# Mutating a nanobody against an Rrf2 family regulator

The target is an Rrf2 family transcriptional regulator from Gemella, possibly a single domain of it.

Target sequence: MHLTKSTEQAICIMVMLYLQDRHVFLNSKEISQRLNISPTYLKKIMRKLVVNDLVKANTGIGGGYKYKSNKKVTLYDIYVALNDEVEIFALKTDYVSKIFEGALAVDKRYSKYLKKVNTVNKAIKASLEEITIENLVEDILEENSKIRLDWNNWEDEFERVNVFFKG

Starting nanobody, numbered sequentially rather than by an antibody scheme: QVQLVESGGGLVQAGGSLRLSCTASGRTFLLFSMAWFRQAPGKEREFLATVYWSSGSTYYMDSVKGRFTISRDKGKNTVYLQMDSLKPEDTAVYYCTARLWFDPDKEYWGQGTQVTVSS

Co-folded model of the target and the binder:
């Protein structure tokens, strides 16, 4: 069991946006080049993040994106944005009902089975809700986690980032 | 810390030009970048352009690209915004900002200078 590729890429995108100068839109070309993904594929991911109110899109000429943080963004928020189903561990079929040929007494007891499966989903959701983009950045960058940079001009920003991590 | 003082704002007719200046003082040897923003009445603050202090590299919002030019004079610790082909919609308070090498999350802001473009 593992996250989808698009969900992992969305987490990385949200980290980039979190670190981006909050006053400057991050160019989509810069995101696609750094992740080594096509602009068309990136646009699909970004649409889901925008529709789910995690990212603000620039509606003007040139495009671009900003982190939209009225509240903390969790890994669960990103998962829900990228996946059609809310349940991470889902039973897709009714095979239990099928092996008992739809017996009515089994159908009533099937809800108890589904309730136990749902405790797994509840635990996974709770764990994902505890992990924020801010927490990830804090763990990766430690004392430098408050850095803001402009990915649109990485050459200058790389020099500055190196000063923070070398020292 | 640095202090920023903008100048050069005023009233100008549509189609005209204006040059804004912003002079930094204080610990200016720490300058990493300087930028221009503007805010029209009732609107959100809008990024316009950045210049990186060491390299001289620039970045522009597409809305002003070709009409506005950011430049810097390192000796005077001054950034400029040359605004050409001004339109009434360019009417706003223009703000100068700075970022330093060693303040990773702090931006310094000037008081702003009013630019008014009459039709």
């Amino acid at each position: 069991m593992h996250l989808t590729k698009s969900t992992e890429q969305a987490i990385c995108i949200m980290v980039m946006l979190y670190l981006q100068d909050r006053h400057v839109f991050l160019n989509s070309k810069e995101i696609s080049q750094r992740l080594n993904i096509s602009p068309t594929y990136l646009k699909k991911i970004m649409r889901k993040l925008v529709v789910n109110d995690l990212v603000k899109a620039n509606t003007g000429i040139g495009g671009g994106y900003k982190y939209k943080s009225n509240k903390k963004v969790t890994l669960y928020d990103i998962y829900v944005a990228l996946n059609d189903e809310v349940e991470i561990f889902a039973l897709k079929t009714d095979y239990v009902s099928k092996i008992f040929e739809g017996a009515l007494a089994v159908d009533k007891r099937y809800s108890k089975y589904l309730k136990k499966v749902n405790t797994v989903n509840k635990a996974i959701k709770a764990s994902l809700e505890e992990i924020t983009i801010e927490n990830l950045v804090e763990d990766i960058l430690e004392e430098n986690s408050k850095i803001r940079l402009d990915w649109n001009n990485w050459e200058d920003e790389f020099e500055r980032v190196n000063v923070f991590f070398k020292g | 810390q640095v202090q920023l003082v903008e100048s050069g704002g005023g009233l100008v007719q549509a189609g005209g030009s204006l040059r804004l200046s912003c002079t930094a003082s204080g610990r200016t040897f720490l300058l990493f970048s300087m930028a221009w923003f503007r805010q029209a009445p009732g609107k959100e603050r809008e990024f316009l352009a950045t210049v990186y202090w060491s390299s001289g590299s620039t970045y522009y919002m597409d809305s002003v690209k070709g009409r506005f030019t950011i430049s810097r004079d390192k000796g005077k610790n001054t950034v400029y915004l040359q605004m050409d082909s001004l339109k009434p919609e360019d009417t706003a308070v223009y703000y100068c900002t700075a970022r330093l090498w060693f303040d990773p999350d702090k931006e310094y802001w000037g008081q702003g200078t009013q630019v008014t473009v009459s039709s």

All structures and binding changes here are computed predictions, not measurements.

## Trial 1: Tyr52His, Arg99Met

Q: Is the Tyr52His, Arg99Met variant predicted to bind more strongly or more weakly than the starting design, our first baseline?

A: More weakly. In the baseline, Tyr52 in CDR2 lies against target Asn153 and Asp156 and hydrogen-bonds to Glu157, while Arg99 in CDR3 forms a salt bridge with target Asp21. Histidine has less reach and methionine has no charge, so both links may be lost, but the variant cannot be placed reliably enough to tell.

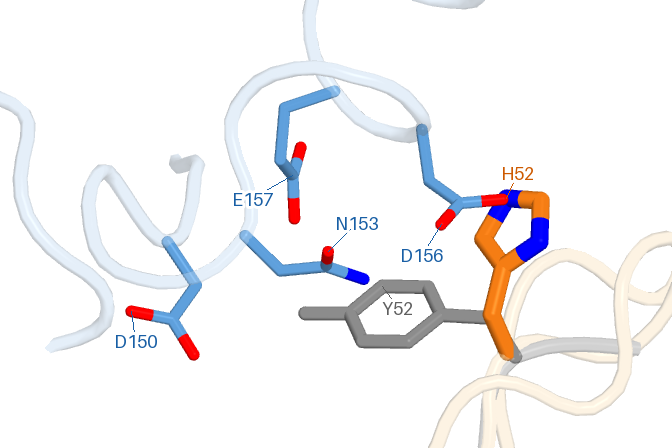
Tyr52His near target Asn153, Asp156 and Glu157, with old side chains gray, new ones orange and target residues blue. Only one of the repeated predictions is pictured each time, with dashes for its possible hydrogen bonds; the text counts only contacts that most of the models share.

## Trial 2: Tyr52Phe, Tyr59Phe, Glu107Asp

Q: If the binder carried Tyr52Phe, Tyr59Phe and Glu107Asp, would its predicted binding get stronger?

A: No, it would weaken instead. Phe52 lacks the hydroxyl for bonding to target Glu157, and Phe59 removes another from a CDR2 ring touching target Asn152. Asp107 shortens a CDR3 side chain that hydrogen-bonds to target His23. Lost polar contacts are a plausible cause, though the variant's position is uncertain.

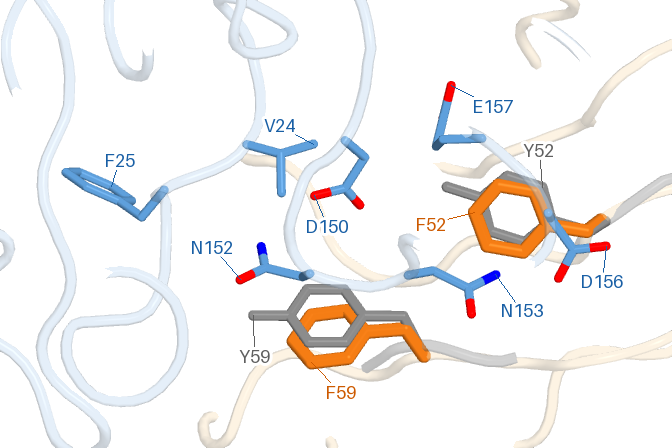
Tyr52Phe and Tyr59Phe near target Asn152, Asp156 and Glu157.

## Trial 3: Phe32Tyr, Pro104Ala

Q: Can you tell me whether Phe32Tyr and Pro104Ala damage the modelled interface?

A: They don't: binding likely benefits, and this becomes the baseline. Phe32 in CDR1 rests on target Asp156, Glu157 and Arg160; tyrosine keeps the Arg160 contact and can hydrogen-bond to Glu157. In CDR3, Pro104 touches target Ile147 and Phe164 and makes a backbone bond with Arg148, whereas alanine simply leans on Arg148.

The nanobody also shifts. Its Tyr52 gains a hydrogen bond to target Asp21, and its Glu44 loses a salt bridge to target Lys56. Either mutation could drive the gain.

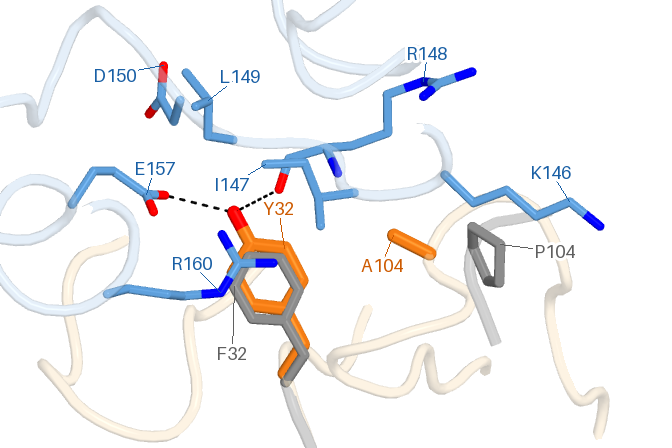
Phe32Tyr and Pro104Ala among target Ile147, Arg148, Glu157 and Arg160.

## Trial 4: Phe29Glu, Arg99Gln, Asp105Glu

Q: Is predicted binding lower or higher after Phe29Glu, Arg99Gln and Asp105Glu?

A: Higher, and all three carry forward. Position 29 in CDR1 makes no lasting contact either way. Gln99 replaces the salt bridge to target Asp21 with a hydrogen bond. Asp105 in CDR3 pairs with target Arg22 and Arg148; the longer glutamate keeps the Arg148 bridge and reaches Lys146. Binder Ala104 gains a backbone bond to target Lys146, and binder Trp101 settles against target Arg160. A closer CDR3 fit may outweigh the lost charge pairs.

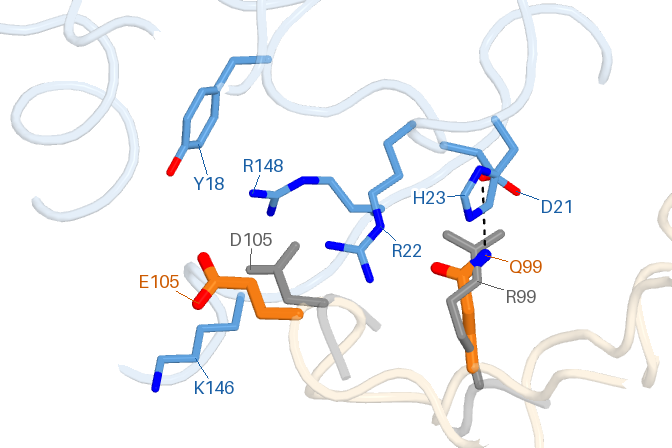
Asp105Glu and Arg99Gln near target Asp21, Arg22, Lys146 and Arg148.

## Trial 5: Tyr32Glu, Tyr59Ile, Gln99Ile

Q: Evaluate Tyr32Glu, Tyr59Ile and Gln99Ile: a better, worse or equivalent predicted binder?

A: Much worse. Glu32 would put a negative charge where tyrosine bonds to target Glu157. Ile59 removes the ring resting on target Val24, and isoleucine cannot replace Gln99's hydrogen bond to target Asp21. No dependable binding arrangement emerges, so these explanations are inferences.

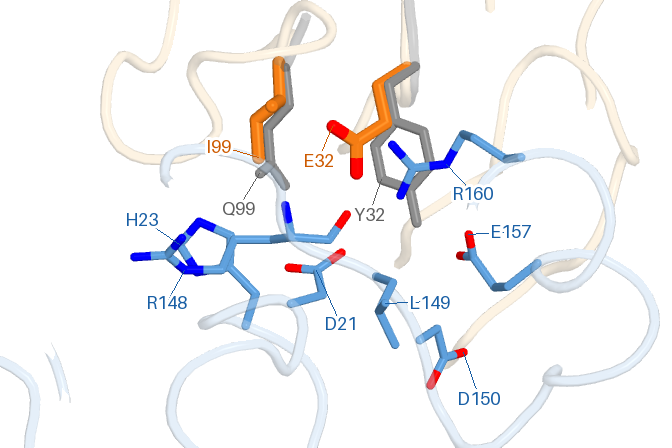
Tyr32Glu and Gln99Ile near target Asp21, Glu157 and Arg160.

## Trial 6: Tyr52Arg, Tyr59Phe

Q: Would Tyr52Arg and Tyr59Phe be expected to help or hurt the interaction?

A: Hurt, badly. Tyr52 bonds to target Asp21 and lies against Asp150, so arginine looks suitable by charge, but it may lack the ring's fit. Phe59 keeps a ring for target Val24 but drops the hydroxyl. The variant's placement is too uncertain to separate the effects.

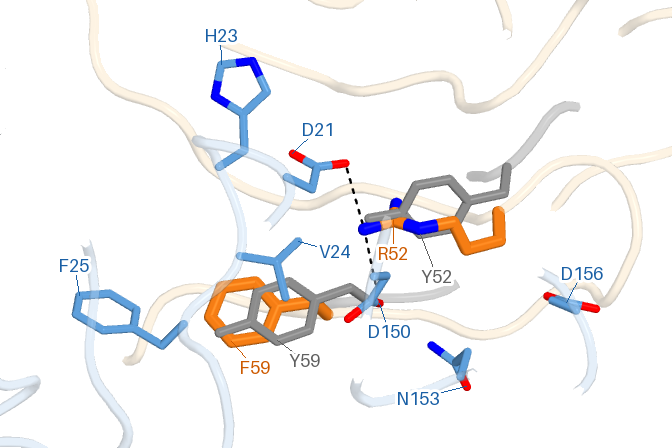
Tyr52Arg and Tyr59Phe near target Asp21, Val24 and Asp150.

## Trial 7: Tyr52Arg, Ser55Ala, Ser57Arg

Q: Is the Tyr52Arg, Ser55Ala, Ser57Arg variant a stronger or weaker predicted binder than the baseline?

A: Far weaker, with no trustworthy placement. In CDR2, Ser55 touches target Asp156 and Ser57 hydrogen-bonds to it. The mutations remove both hydroxyls, along with the Tyr52 ring beside target Asp21. Two bulky arginines may be hard to accommodate even on this acidic surface.

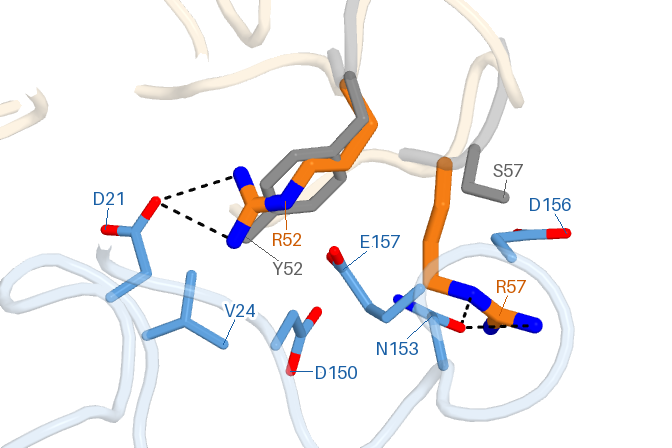
Tyr52Arg and Ser57Arg near target Asp21, Asp150 and Asp156.

## Trial 8: Ser57Asn, Phe102Asn, Asp103Asn

Q: With Ser57Asn, Phe102Asn and Asp103Asn, would predicted binding get stronger?

A: Yes, it would, making this the new baseline. Asn57 keeps serine's hydrogen bond to target Asp156 and extends to Asn153. In CDR3, Asn102 gives up phenylalanine's contact with target Phe164 and only grazes Lys146 and Ile147. Position 103 touches target Lys146 before and after. The added reach at 57 may help, but it is not tested alone.

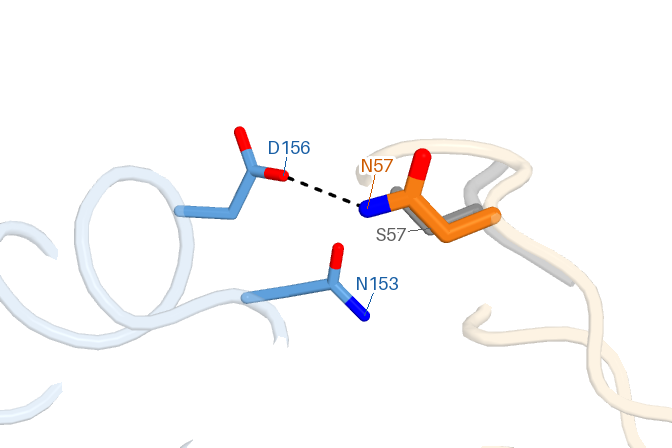
Ser57Asn beside target Asn153 and Asp156.

## Trial 9: Thr50Ile, Asn103Phe

Q: Do Thr50Ile and Asn103Phe damage the modelled interface?

A: Yes, binding likely suffers. Thr50 in CDR2 just brushes target Val24, and isoleucine finds no lasting partner. Phe103 leaves target Lys146 for Ile147, Arg160, Val161 and Phe164, a largely hydrophobic patch suited to a ring. However, the nanobody shifts: Tyr52 trades its bond to target Asp21 for one to Asp150, and Tyr32 loses its bond to the target Asp150 backbone. That rearrangement may cost more than the packing earns.

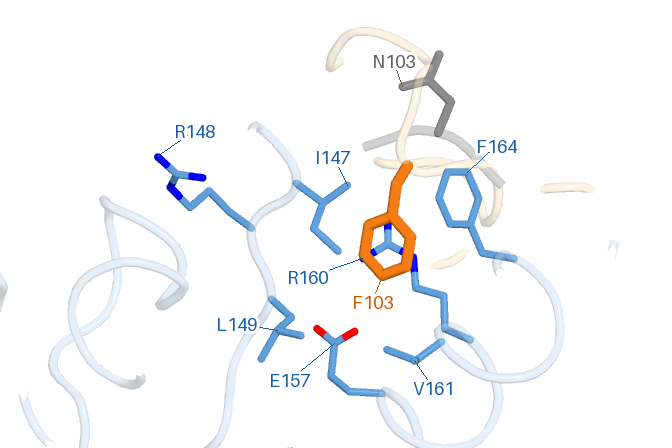
Asn103Phe among target Ile147, Arg160, Val161 and Phe164.

## Trial 10: Tyr32Arg, Thr50Ile, Glu105Ala

Q: After Tyr32Arg, Thr50Ile and Glu105Ala, is predicted binding lower or higher?

A: Much lower. Arg32 forms salt bridges with target Asp21 and Glu157, but loses tyrosine's contacts with Arg160 and the Asp150 backbone. Meanwhile, binder Gln99 loses its bond to target Asp21, perhaps through competition. Ile50 only skims target Val24. Ala105 makes a backbone bond to target Lys146 but forfeits the salt bridge that Glu105 now has with it. The new charge pairs apparently fail to compensate.

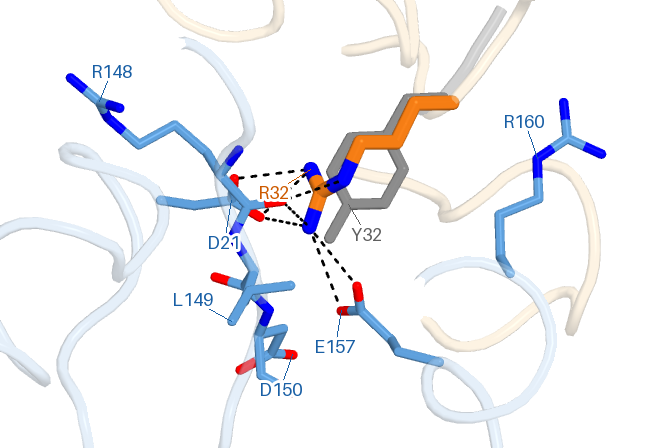
Tyr32Arg near target Asp21, Arg148, Asp150 and Glu157.

## Trial 11: Ser55Val, Tyr59Leu, Glu105Tyr

Q: How do Ser55Val, Tyr59Leu and Glu105Tyr rate in prediction: better, worse or equivalent?

A: Far worse. Valine puts a nonpolar branch beside target Asp156. Leucine cannot supply the hydrogen bond that Tyr59 now makes to the target Phe25 backbone, and Tyr105 lacks the charge to pair with target Lys146. Any of these could matter, as the complex is left unresolved.

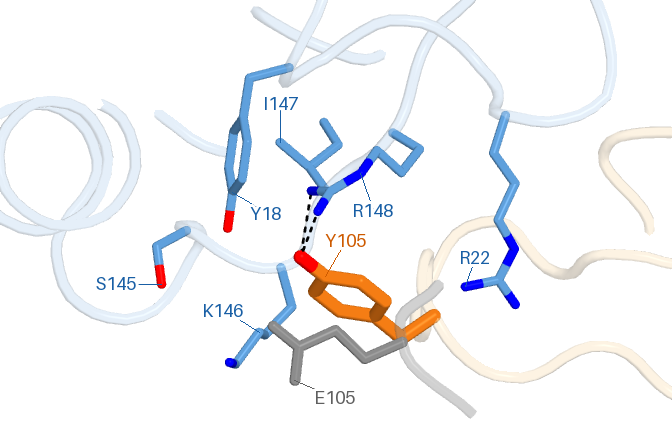
Glu105Tyr near target Arg22, Lys146 and Arg148.

## Trial 12: Tyr32Lys, Asn102Thr, Glu105Val

Q: Are Tyr32Lys, Asn102Thr and Glu105Val predicted to help or hurt?

A: Hurt, by a wide margin. Lys32 could pair with target Glu157, but has no ring to lay against Arg160. Val105 cannot form the salt bridge to target Lys146. Asn102 has little contact to lose, so the other two mutations are likelier causes, though no reliable structure confirms this.

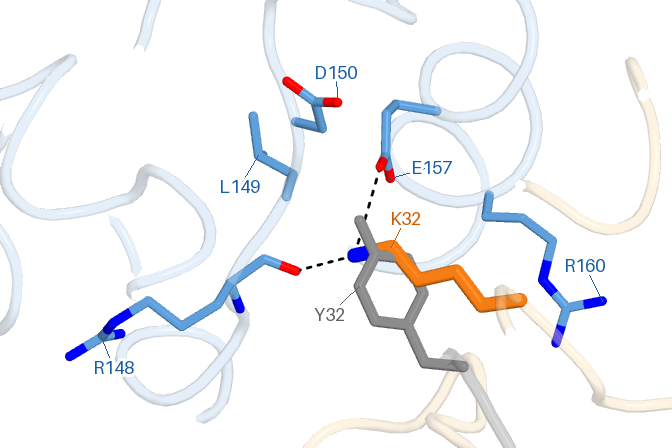
Tyr32Lys near target Asp150, Glu157 and Arg160.

## Trial 13: Asn57Lys, Gln99Arg, Asn103Asp

Q: Does the Asn57Lys, Gln99Arg, Asn103Asp variant model as a stronger or weaker binder than the baseline?

A: Weaker. Lys57 and Arg99 turn hydrogen bonds with target Asp156 and Asp21 into salt bridges, and Asp103 still touches target Lys146. Binder Tyr32 loses its bond to the target Asp150 backbone, but otherwise the contacts offer little explanation. Charged groups are costly to pull out of water, which may offset the pairing.

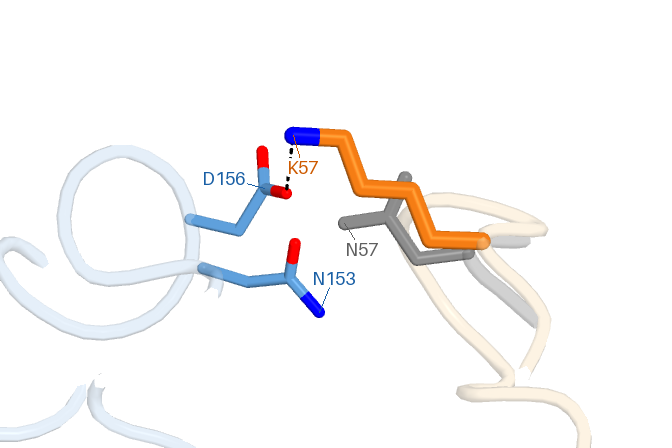
Asn57Lys beside target Asn153 and Asp156.

## Trial 14: Tyr59Met, Ala104Gly, Glu105Leu

Q: If the binder carried Tyr59Met, Ala104Gly and Glu105Leu, would its computed binding strengthen?

A: No, it would weaken sharply, and its position becomes uncertain. Methionine lacks the hydroxyl for the target Phe25 backbone, and leucine lacks the charge for target Lys146. Ala104 rests on target Arg148 and bonds through its backbone to Arg22 and Lys146; glycine removes the methyl and may loosen that stretch.

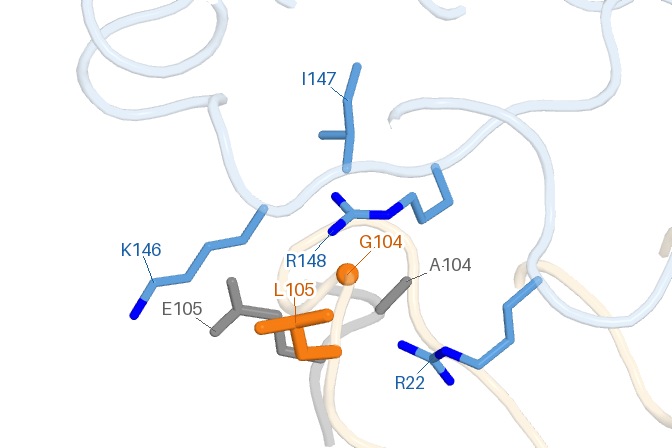
Glu105Leu and Ala104Gly near target Arg22, Lys146 and Arg148.

## Trial 15: Tyr52Trp, Asn57Asp, Asn102Phe

Q: Could you say whether Tyr52Trp, Asn57Asp and Asn102Phe harm the predicted interface?

A: Yes, binding likely suffers greatly. Tryptophan is bulkier than Tyr52 and lacks its hydroxyl for target Asp21. Asp57 would face the like charge of target Asp156. Phe102 restores the starting residue at a lightly engaged position. The CDR2 mutations seem the likelier problem, but the new contacts cannot be established.

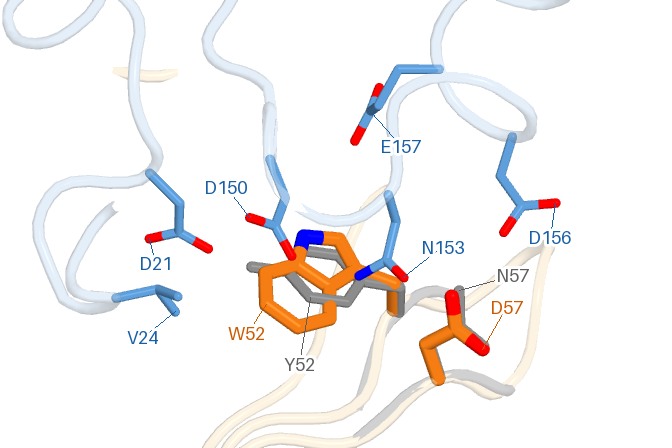
Tyr52Trp and Asn57Asp near target Asp21, Asp150 and Asp156.

## Trial 16: Tyr32Trp, Asn102Val, Ala104Val

Q: Is modelled binding lower or higher after Tyr32Trp, Asn102Val and Ala104Val?

A: Lower. Trp32 keeps a hydrogen bond to target Glu157 and spreads over Asp21, Arg148, Leu149 and Arg160, but misses the Asp150 backbone. Binder Gln99 loses its bond to target Asp21. Val102 makes no lasting contact, and Val104 gains target Ile147 while losing alanine's backbone bonds. Extra bulk seems to displace useful hydrogen bonds.

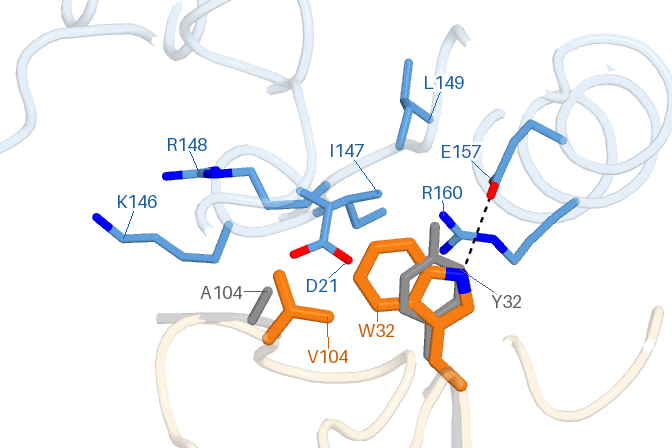
Tyr32Trp and Ala104Val near target Asp21, Ile147, Arg148 and Glu157.

## The resulting design

The best design comes from trial 8 and includes the mutations of trials 3 and 4. It is predicted to bind far better than the starting nanobody, with moderate confidence in the interface.

Final sequence: QVQLVESGGGLVQAGGSLRLSCTASGRTELLYSMAWFRQAPGKEREFLATVYWSSGNTYYMDSVKGRFTISRDKGKNTVYLQMDSLKPEDTAVYYCTAQLWNNAEKEYWGQGTQVTVSS

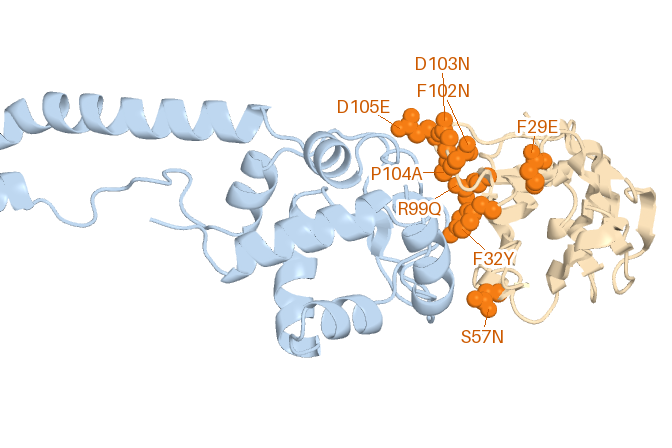
The final complex, target pale blue and binder pale orange, with side chains that differ from the start as orange spheres.

## What this target wants

Mutations always come in groups here, so preferences at single positions are inferences.

The predictions favor tyrosines, which combine packing with hydrogen bonding, at binder position 32 for target Glu157, Arg160 and Asp150, at 52 for Asp21, and at 59 for Val24 and Phe25. They favor neutral polar side chains facing the target's acids: Ser55 and Asn57 at Asp156, and Gln99 at Asp21.

In CDR3, they favor a small Ala104 against target Arg148, an acidic Glu105 for target Lys146, and asparagines at 102 and 103. Untested contacts complete the modelled interface, including binder Trp101 on target Arg160 and Phe164, and binder Phe37, Phe47 and Glu107 around target His23.

The predictions argue against replacing the three tyrosines, removing the charge at 105, adding bulk that displaces hydrogen bonds, or placing lysine and arginine opposite acids on the strength of charge alone.